Swaps in a minibinder against a DUF4315 family protein

The surface the binder covers on this DUF4315 family protein from Lachnospiraceae is mostly helical, with a short stretch of strand alongside. Isoleucines, leucines and valines make up much of it, accompanied by polar and charged side chains. The binder has 64 residues and meets this surface with two helices. All structures and binding outcomes here are computed, and none is measured.

Target sequence: MNRKIKKYLEEIDKTEKKMVELQAYLKGIKAALKEEENNEIIRSIRSKHYNSKELLEVLSGIQNGTVVLSKTGEIQKIEVKKEEPRNERLEKNM

Starting binder: SEEGMSEEEREEKRRNMRLLVIILPEEKAEVKKELEESGGDDEEARELLREMGRAIKSVMKELQ

Co-folded model of the target and the binder:
Amino acid sequence: MNRKIKKYLEEIDKTEKKMVELQAYLKGIKAALKEEENNEIIRSIRSKHYNSKELLEVLSGIQNGTVVLSKTGEIQKIEVKKEEPRNERLEKNM
Amino acid sequence: SEEGMSEEEREEKRRNMRLLVIILPEEKAEVKKELEESGGDDEEARELLREMGRAIKSVMKELQ
């Protein structure tokens, strides 16, 4: 058996095993990041002291797709381009 | 309307609903404590507790 061929085959196997280990490590890091992002959002919401009615309105808006919670816990309204405010056009005649 | 949402938007919606399900029971418990401190004589607080309970149940059903 050629000594260089055996050496390269061993190095390929070693490298492939390291790649599998790194892929598993990366998957673990990504999962940990997701969990920490969720915890940060929860802490941000709690720190803003939204009252119960505000939270219910946010929940209803999330269910019907008009509200999103940002990653900082901020309430963000999704723009509904089908229903623009028509009353603003009446002020246009001033 | 909810039509035309991307897969990312749907997943973010579900994530946000799960996060609120973690928080809402804590708010409900605070309202219940305030109702107990008022001697149970706060109809607005009672109605709020019912609303919160219904909302939590509705979201949990949607997340199934």
């Amino acid at each position: 058996m050629n000594r260089k061929i055996k050496k390269y085959l061993e190095e390929i196997d070693k490298t492939e095993k390291k790649m599998v280990e790194l892929q598993a490590y990366l998957k673990g890091i990504k999962a940990a990041l997701k969990e920490e992002e969720n915890n940060e959002i929860i802490r941000s919401i709690r720190s803003k002291h939204y009252n119960s009615k505000e939270l219910l309105e946010v929940l209803s808006g999330i269910q019907n797709g008009t509200v999103v919670l940002s990653k900082t816990g901020e309430i963000q309204k999704i723009e509904v381009k089908k229903e623009e405010p028509r009353n603003e056009r009446l002020e246009k005649n001033m | 309307s909810e039509e035309g949402m991307s897969e990312e938007e749907r997943e973010e919606k579900r994530r946000n609903m799960r996060l609120l399900v973690i928080i809402l029971p804590e708010e409900k418990a605070e309202v219940k404590k305030e109702l107990e401190e008022s001697g149970g004589d706060d109809e607005e607080a009672r109605e709020l507790l019912r609303e919160m309970g219904r909302a939590i149940k509705s979201v949990m059903k949607e997340l199934q």

At the start, the binder's first helix lays Leu19, Leu20, Ile22, Ile23 and Leu24 across a hydrophobic patch that includes target Ile41, Ile42, Ile45, Leu55, Leu59 and Ile62. Its second helix covers target Ser52, Leu56, Leu59 and Gln63. Each trial is built on and compared with the reference, meaning the best design so far.

Summary for V59Q: a predicted setback. Binder Val59, on the second helix, rests against target Leu59 and Gln63, and glutamine keeps only Leu59. On the first helix, Asn16 and Leu20 lose target Ile62, and Leu24 loses target Leu59. Despite gains elsewhere, the longer polar side chain may disturb how the helices sit.

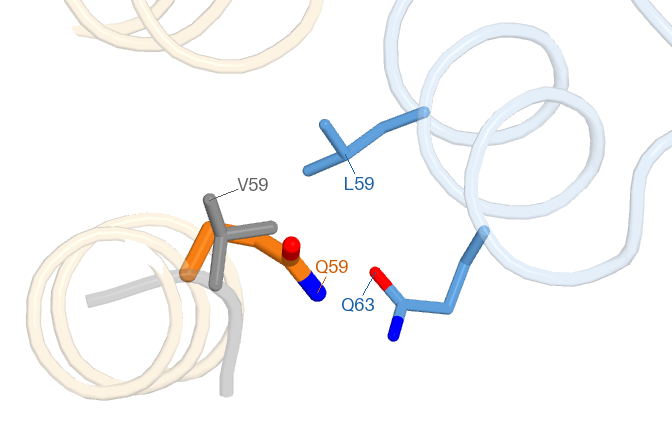
V59Q beside target Leu59 and Gln63, with the old side chain gray, the new one orange and target residues blue. The close-ups each come from a single predicted structure, whose polar contacts are dashed; the discussion ignores those that don't recur across predictions.

L24A against the reference: predicted worse. Binder Leu24 reaches target Leu55 and Leu59 from the first helix. With alanine, the binder cannot be placed reliably, so there are no new contacts to read. A methyl group is probably too short to cover those leucines.

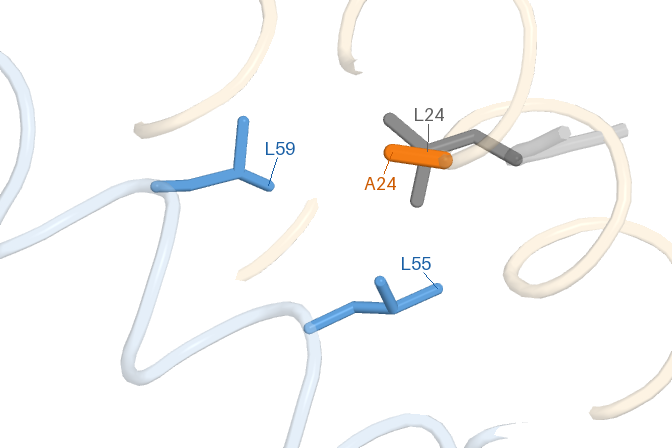
L24A with target Leu55 and Leu59.

By the model's reckoning, E12Y+E51M+E62T is a weaker binder than the reference. Beforehand, binder Glu12 touches target Val68, Glu51 touches target Leu56, and Glu62 hydrogen-bonds to target Gln63. The swaps remove these negative charges together and leave the binding geometry uncertain, so none can be singled out.

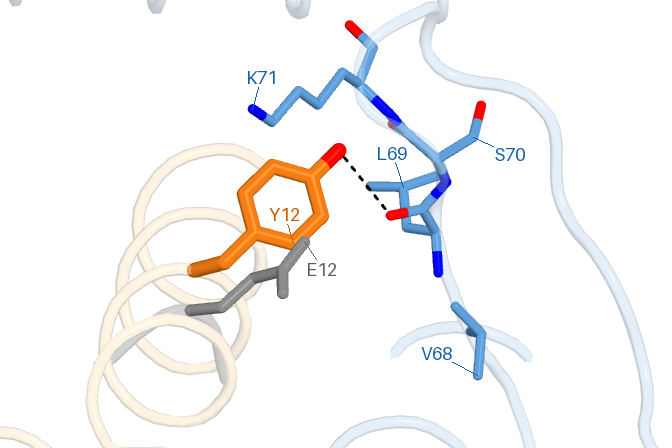
E12Y with target Val68, Leu69, Ser70 and Lys71.

It seems that L19I, placed in the reference, is favorable to predicted binding. On the first helix, isoleucine keeps leucine's contacts with target Ile41 and Ile42 and gives up Asn38. Binder Ile23 gains target Leu55, while binder Met17 loses target Gln63. Branching nearer the backbone may seat the helix better on the hydrophobic patch. L19I is carried forward.

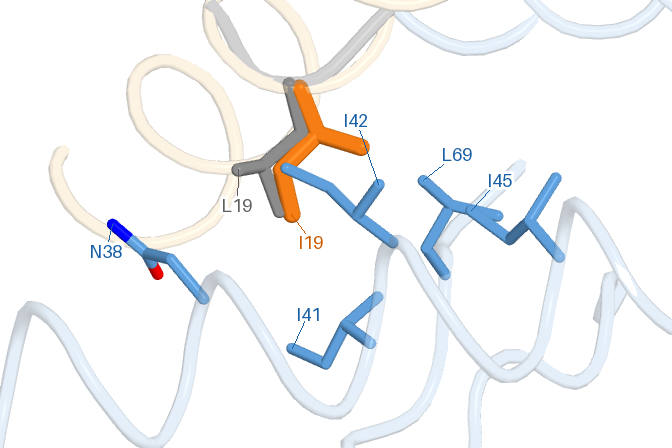
L19I among target Asn38, Ile41, Ile42, Ile45 and Leu69.

Summary for E51Q: a neutral change in the prediction. Binder Glu51 leans on target Leu56 from the second helix, whereas glutamine only grazes it. Neither the charge nor the closeness of this contact appears to matter much, and the reference keeps Glu51.

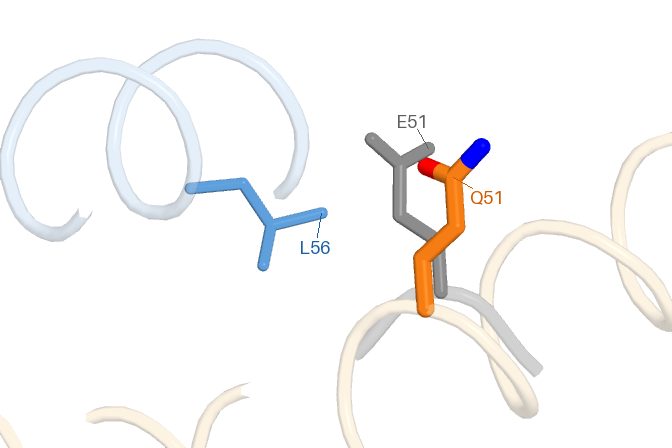
E51Q next to target Leu56.

I19T against the reference: computed as about equivalent. Binder Ile19 sits against target Ile41 and Ile42, while threonine just brushes them and Ile45. Binder Asn16 gains a hydrogen bond to the backbone of target Leu69. That bond, or the branched shape threonine shares with isoleucine, may make up for the lighter packing. Ile19 stays.

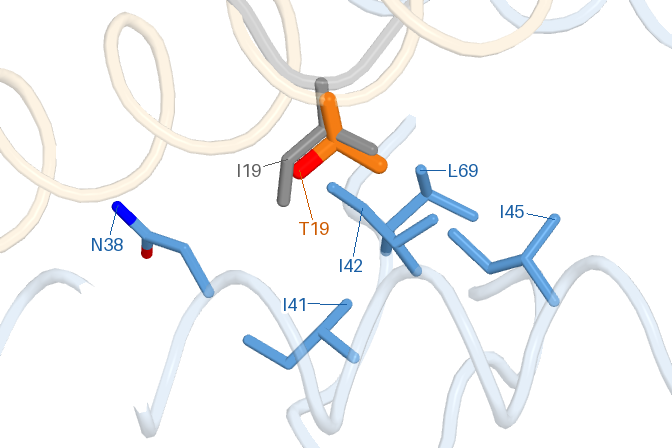
I19T among target Asn38, Ile41, Ile42, Ile45 and Leu69.

By the model's reckoning, R15L+I19A+L20W binds about as well as the reference. Binder Leu20 touches target Leu59 and Ile62, and tryptophan extends this to Ile45, Leu55 and Val58. Binder Ala19 still meets target Ile41 and Ile42. At binder position 15, leucine removes a positive charge near target Lys71 but forfeits arginine's hydrogen bond to the Leu69 backbone. Gains and losses may cancel, and the set is not kept.

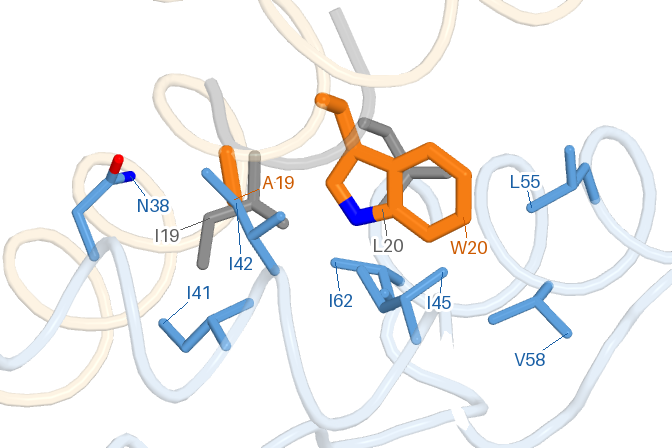
L20W and I19A with target Ile41, Ile42, Ile45, Leu55, Val58 and Ile62.

It seems that E12P is unfavorable to modelled binding. Binder Glu12 only skims target Val68 and Leu69, and proline makes no lasting contact. Farther along, binder Ile23 loses target Leu55. Proline lacks the backbone NH used in helical hydrogen bonds, so the cost plausibly comes from distorting the first helix.

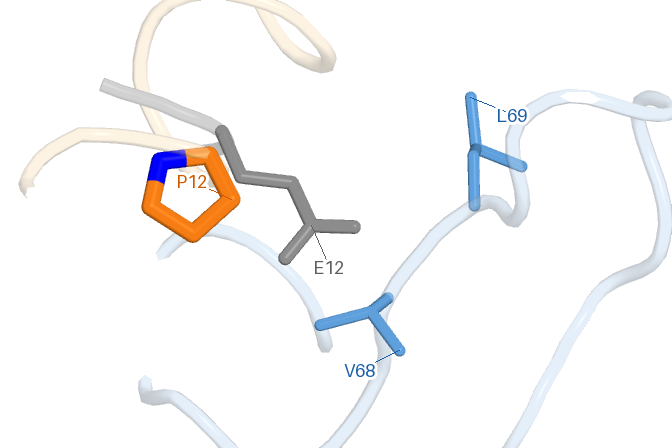
E12P near target Val68 and Leu69.

Summary for K13Y: a predicted improvement. Binder Lys13 lies against target Ile62 and Gln63 and hydrogen-bonds to the Gln63 backbone. Tyrosine keeps the packing without the bond, and its broad ring may cover this spot better. Binder Glu11 gains a salt bridge to target Lys34, and binder Met17 gains target Leu59 and Ile62, although some other packing is lost. Tyr13 joins Ile19 in the reference.

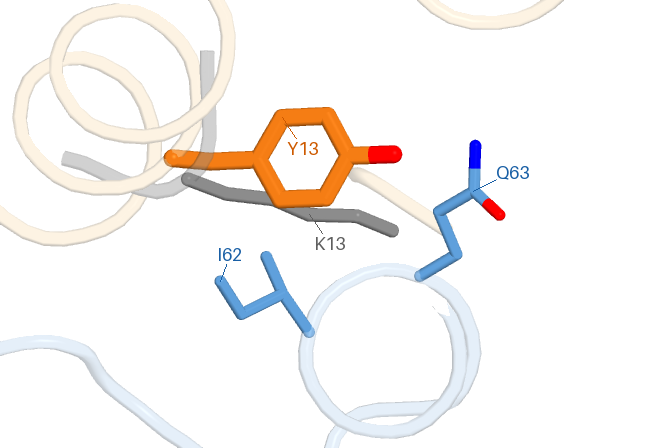
K13Y beside target Ile62 and Gln63.

K61A against the reference: predicted to be roughly level. Neither lysine nor alanine holds a steady contact with the target from this second-helix position, which probably explains the indifference. The reference is unchanged.

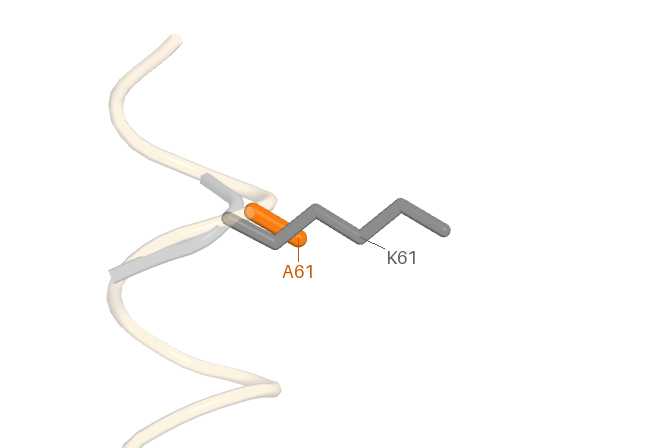
K61A, with no target residue close enough to draw.

By the model's reckoning, R18P+I19Q+L48P is a far weaker binder than the reference. Binder Arg18 has no stable target partner, Ile19 covers target Ile41 and Ile42, and binder Leu48 touches target Ser52. The variant yields no trustworthy complex. A proline in each helix and a polar amide facing the hydrophobic patch are all plausible causes, and this trial cannot separate them.

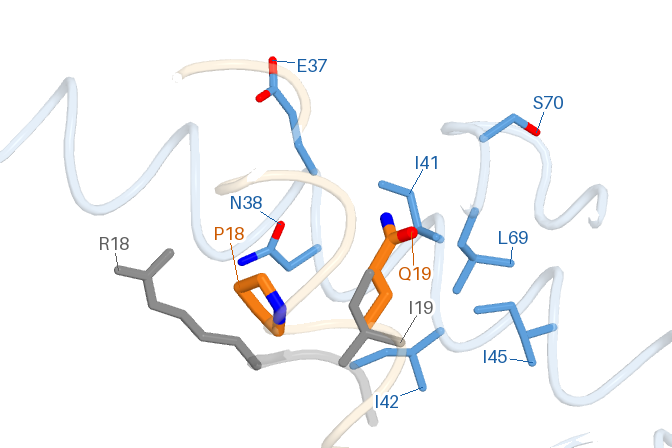
I19Q and R18P laid onto the earlier design's pose, near target Asn38, Ile41, Ile42, Ile45 and Leu69.

It seems that Y13L+A55Y+V59L is strongly unfavorable to predicted binding. In the reference, Tyr13 covers target Ile62 and Gln63, Ala55 lightly meets target Leu56 and Leu59, and Val59 rests on target Leu59. The variant's placement is unresolved. Extra bulk on the second helix may crowd the target, though losing the tyrosine ring could also contribute.

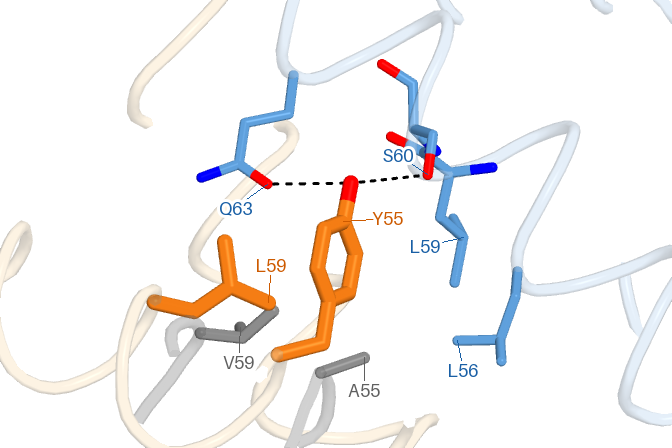
A55Y and V59L with target Leu56, Leu59, Ser60 and Gln63.

Summary for S1K+L24M+E51Y: a computed setback. Binder Leu24 touches target Leu55, and methionine adds Leu56 and Leu59. Binder Tyr51 keeps glutamate's contact with target Leu56, and position 1 has no steady partner either way. Meanwhile, target Gln63 loses its packing with binder Tyr13 and its hydrogen bond with binder Ser58. These losses may outweigh methionine's wider reach, but which swap causes them is unclear.

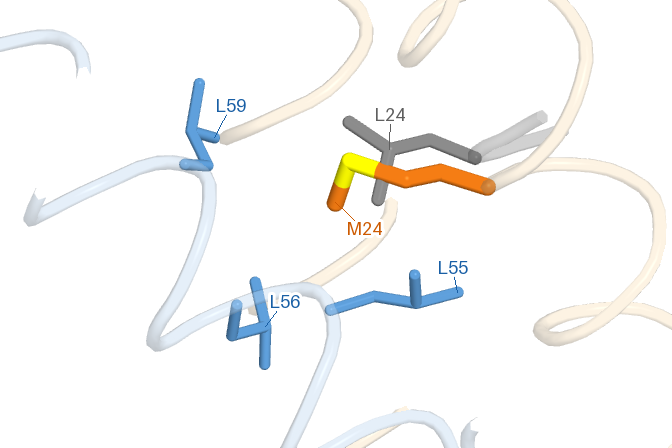
L24M with target Leu55, Leu56 and Leu59.

M52Q against the reference: about equivalent in the model. Binder Met52, on the second helix, contacts target Ser52 and Leu56. Glutamine stays against Leu56 and hydrogen-bonds to the serine, suggesting that this partly polar spot accepts either chemistry. Met52 is retained.

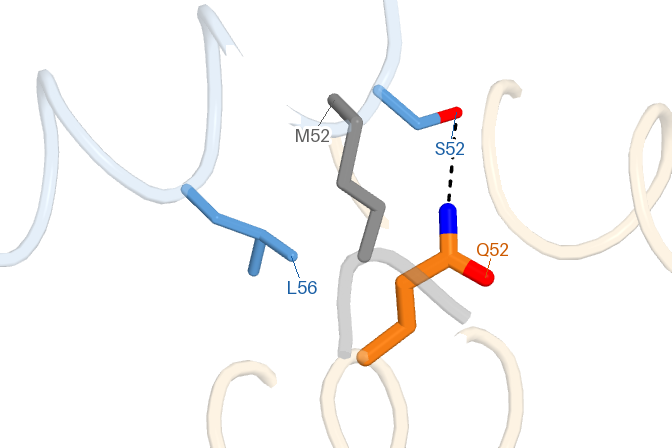
M52Q beside target Ser52 and Leu56.

By the model's reckoning, E12Y+R15E+E27H is about as good a binder as the reference. Binder position 12 trades packing on target Val68 for a hydrogen bond to the Leu69 backbone. Position 15 gives up its own bond to that backbone and, now negative, forms a salt bridge with target Lys34 and a hydrogen bond with Asn38. Binder His27 keeps target Leu55 but drops Asn51 and Ser52. The polar contacts appear to rearrange without net benefit, and the reference stands.

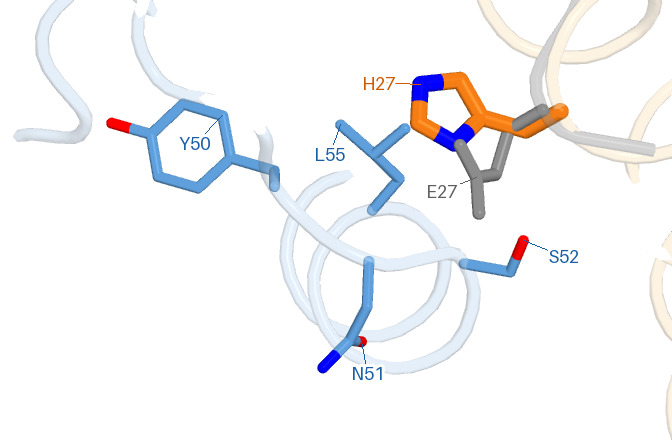
E27H with target Tyr50, Asn51, Ser52 and Leu55.

It seems that I23W+E26Y+E62M is very damaging to expected binding. Binder Ile23 contacts target Leu55 beforehand, Glu26 pairs with target Arg46, and Glu62 hydrogen-bonds to target Gln63. No dependable arrangement emerges afterward. Tryptophan may be too large here, and tyrosine cannot replace a salt bridge, but the individual costs are unknown.

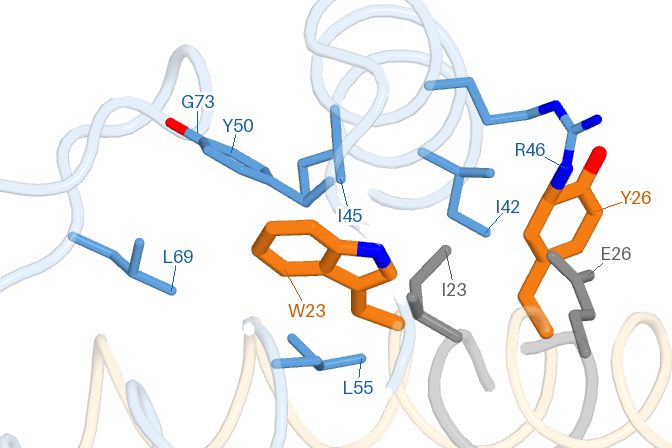
I23W and E26Y with target Ile42, Ile45, Arg46, Tyr50 and Leu55.

Summary for N16D+M17L+V59A: a predicted improvement. Binder Asp16 keeps asparagine's contacts with target Ile62 and Leu69 and adds a hydrogen bond to the Leu69 backbone. Position 17 shifts from target Leu59 and Ile62 to Ile62 and Gln63, and the smaller Ala59 still reaches target Leu59. Binder Ile19 gains target Leu69 and binder Leu20 gains target Leu55, while binder Glu27 leaves target Asn51 and Ser52. The first helix may settle more snugly by the strand, though no single swap can take the credit. All three are carried forward.

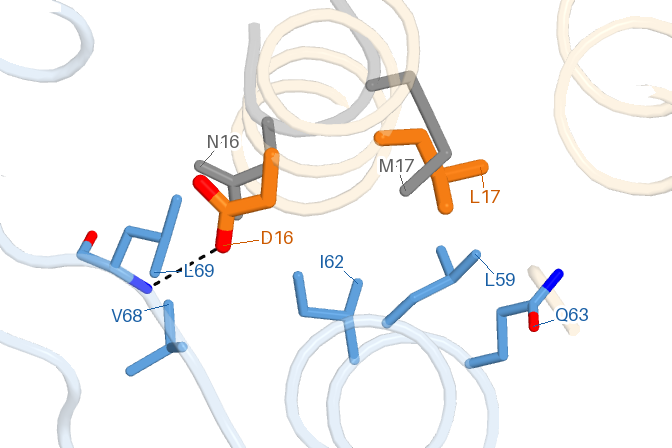
N16D and M17L with target Leu59, Ile62, Gln63, Val68 and Leu69.

M5F+D16H+E44D against the reference: predicted worse. Binder positions 5 and 44 have no consistent target contact before or after. His16 keeps aspartate's contacts and adds target Val68, but binder Glu12 loses that valine. Binder Arg15 leaves target Ile41 and the Leu69 backbone for polar bonds with Glu37 and Asn38. The histidine ring may displace its neighbors, although the other swaps could act indirectly.

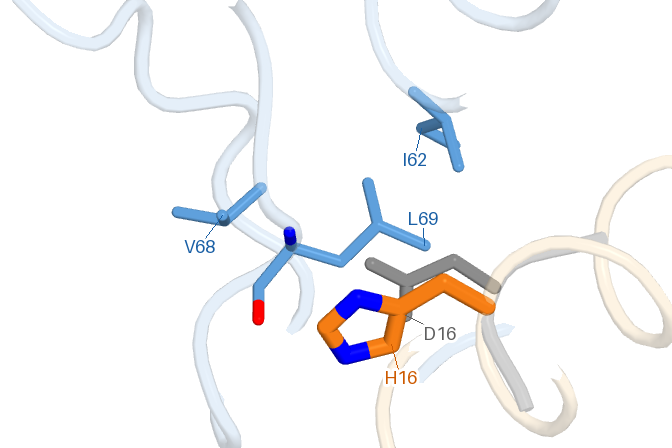
D16H with target Ile62, Val68 and Leu69.

By the model's reckoning, L48E binds about as well as the reference. On the second helix, leucine's packing against target Ser52 becomes a hydrogen bond from glutamate. Binder Glu27 regains target Asn51 and Ser52, while binder Tyr13 loses target Gln63. The serine again appears to accept a polar partner, and the swap is not adopted.

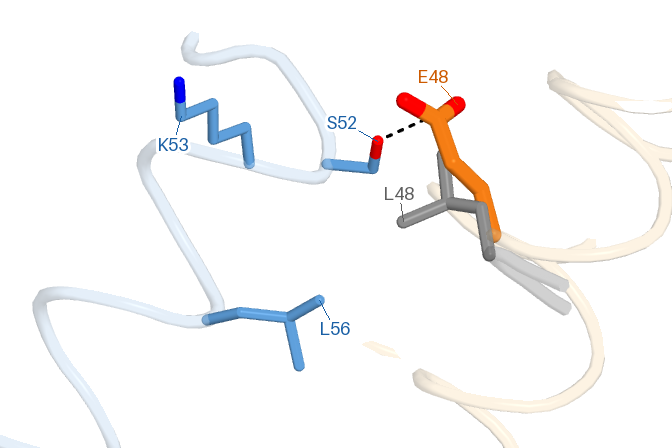
L48E near target Ser52, Lys53 and Leu56.

The best design overall carries K13Y+N16D+M17L+L19I+V59A. It is predicted to bind far better than the starting binder, and its interface is modelled with confidence.

Final binder: SEEGMSEEEREEYRRDLRILVIILPEEKAEVKKELEESGGDDEEARELLREMGRAIKSAMKELQ

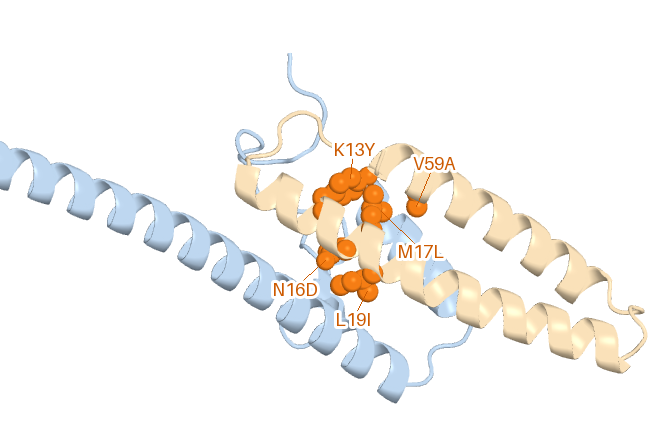
The whole final complex, with the target pale blue, the binder pale orange and side chains that differ from the start as orange spheres.

The predictions favor a first helix with a continuous aliphatic face. Binder Ile19, Ile22 and Ile23 cover the region of target Ile41, Ile42 and Ile45, while binder Leu17, Leu20 and Leu24 cover the stretch from target Leu55 to Gln63. Position 19 prefers isoleucine to leucine and tolerates threonine, and position 24 appears to need more reach than alanine offers. At position 13, tyrosine is favored over lysine against target Ile62 and Gln63.

Around this face, the favored design hydrogen-bonds to the backbone of target Leu69 through binder Arg15 and Asp16, and pairs binder Glu11 and Glu26 with target Lys34 and Arg46. On the second helix, position 59 seems best kept small and nonpolar, though Ala59, Asp16 and Leu17 are supported only as a group. Binder positions 48, 51 and 52 accept polar side chains with little predicted change.

The predictions argue against proline within the helices, alanine at binder position 24 and glutamine at 59. Large aromatics at 23 and 55 and histidine at 16 are also suspect, but only on evidence from combined swaps. A side chain that touches more of the target does not necessarily give better predicted binding, so each swap is best judged together with what its neighbors gain or lose.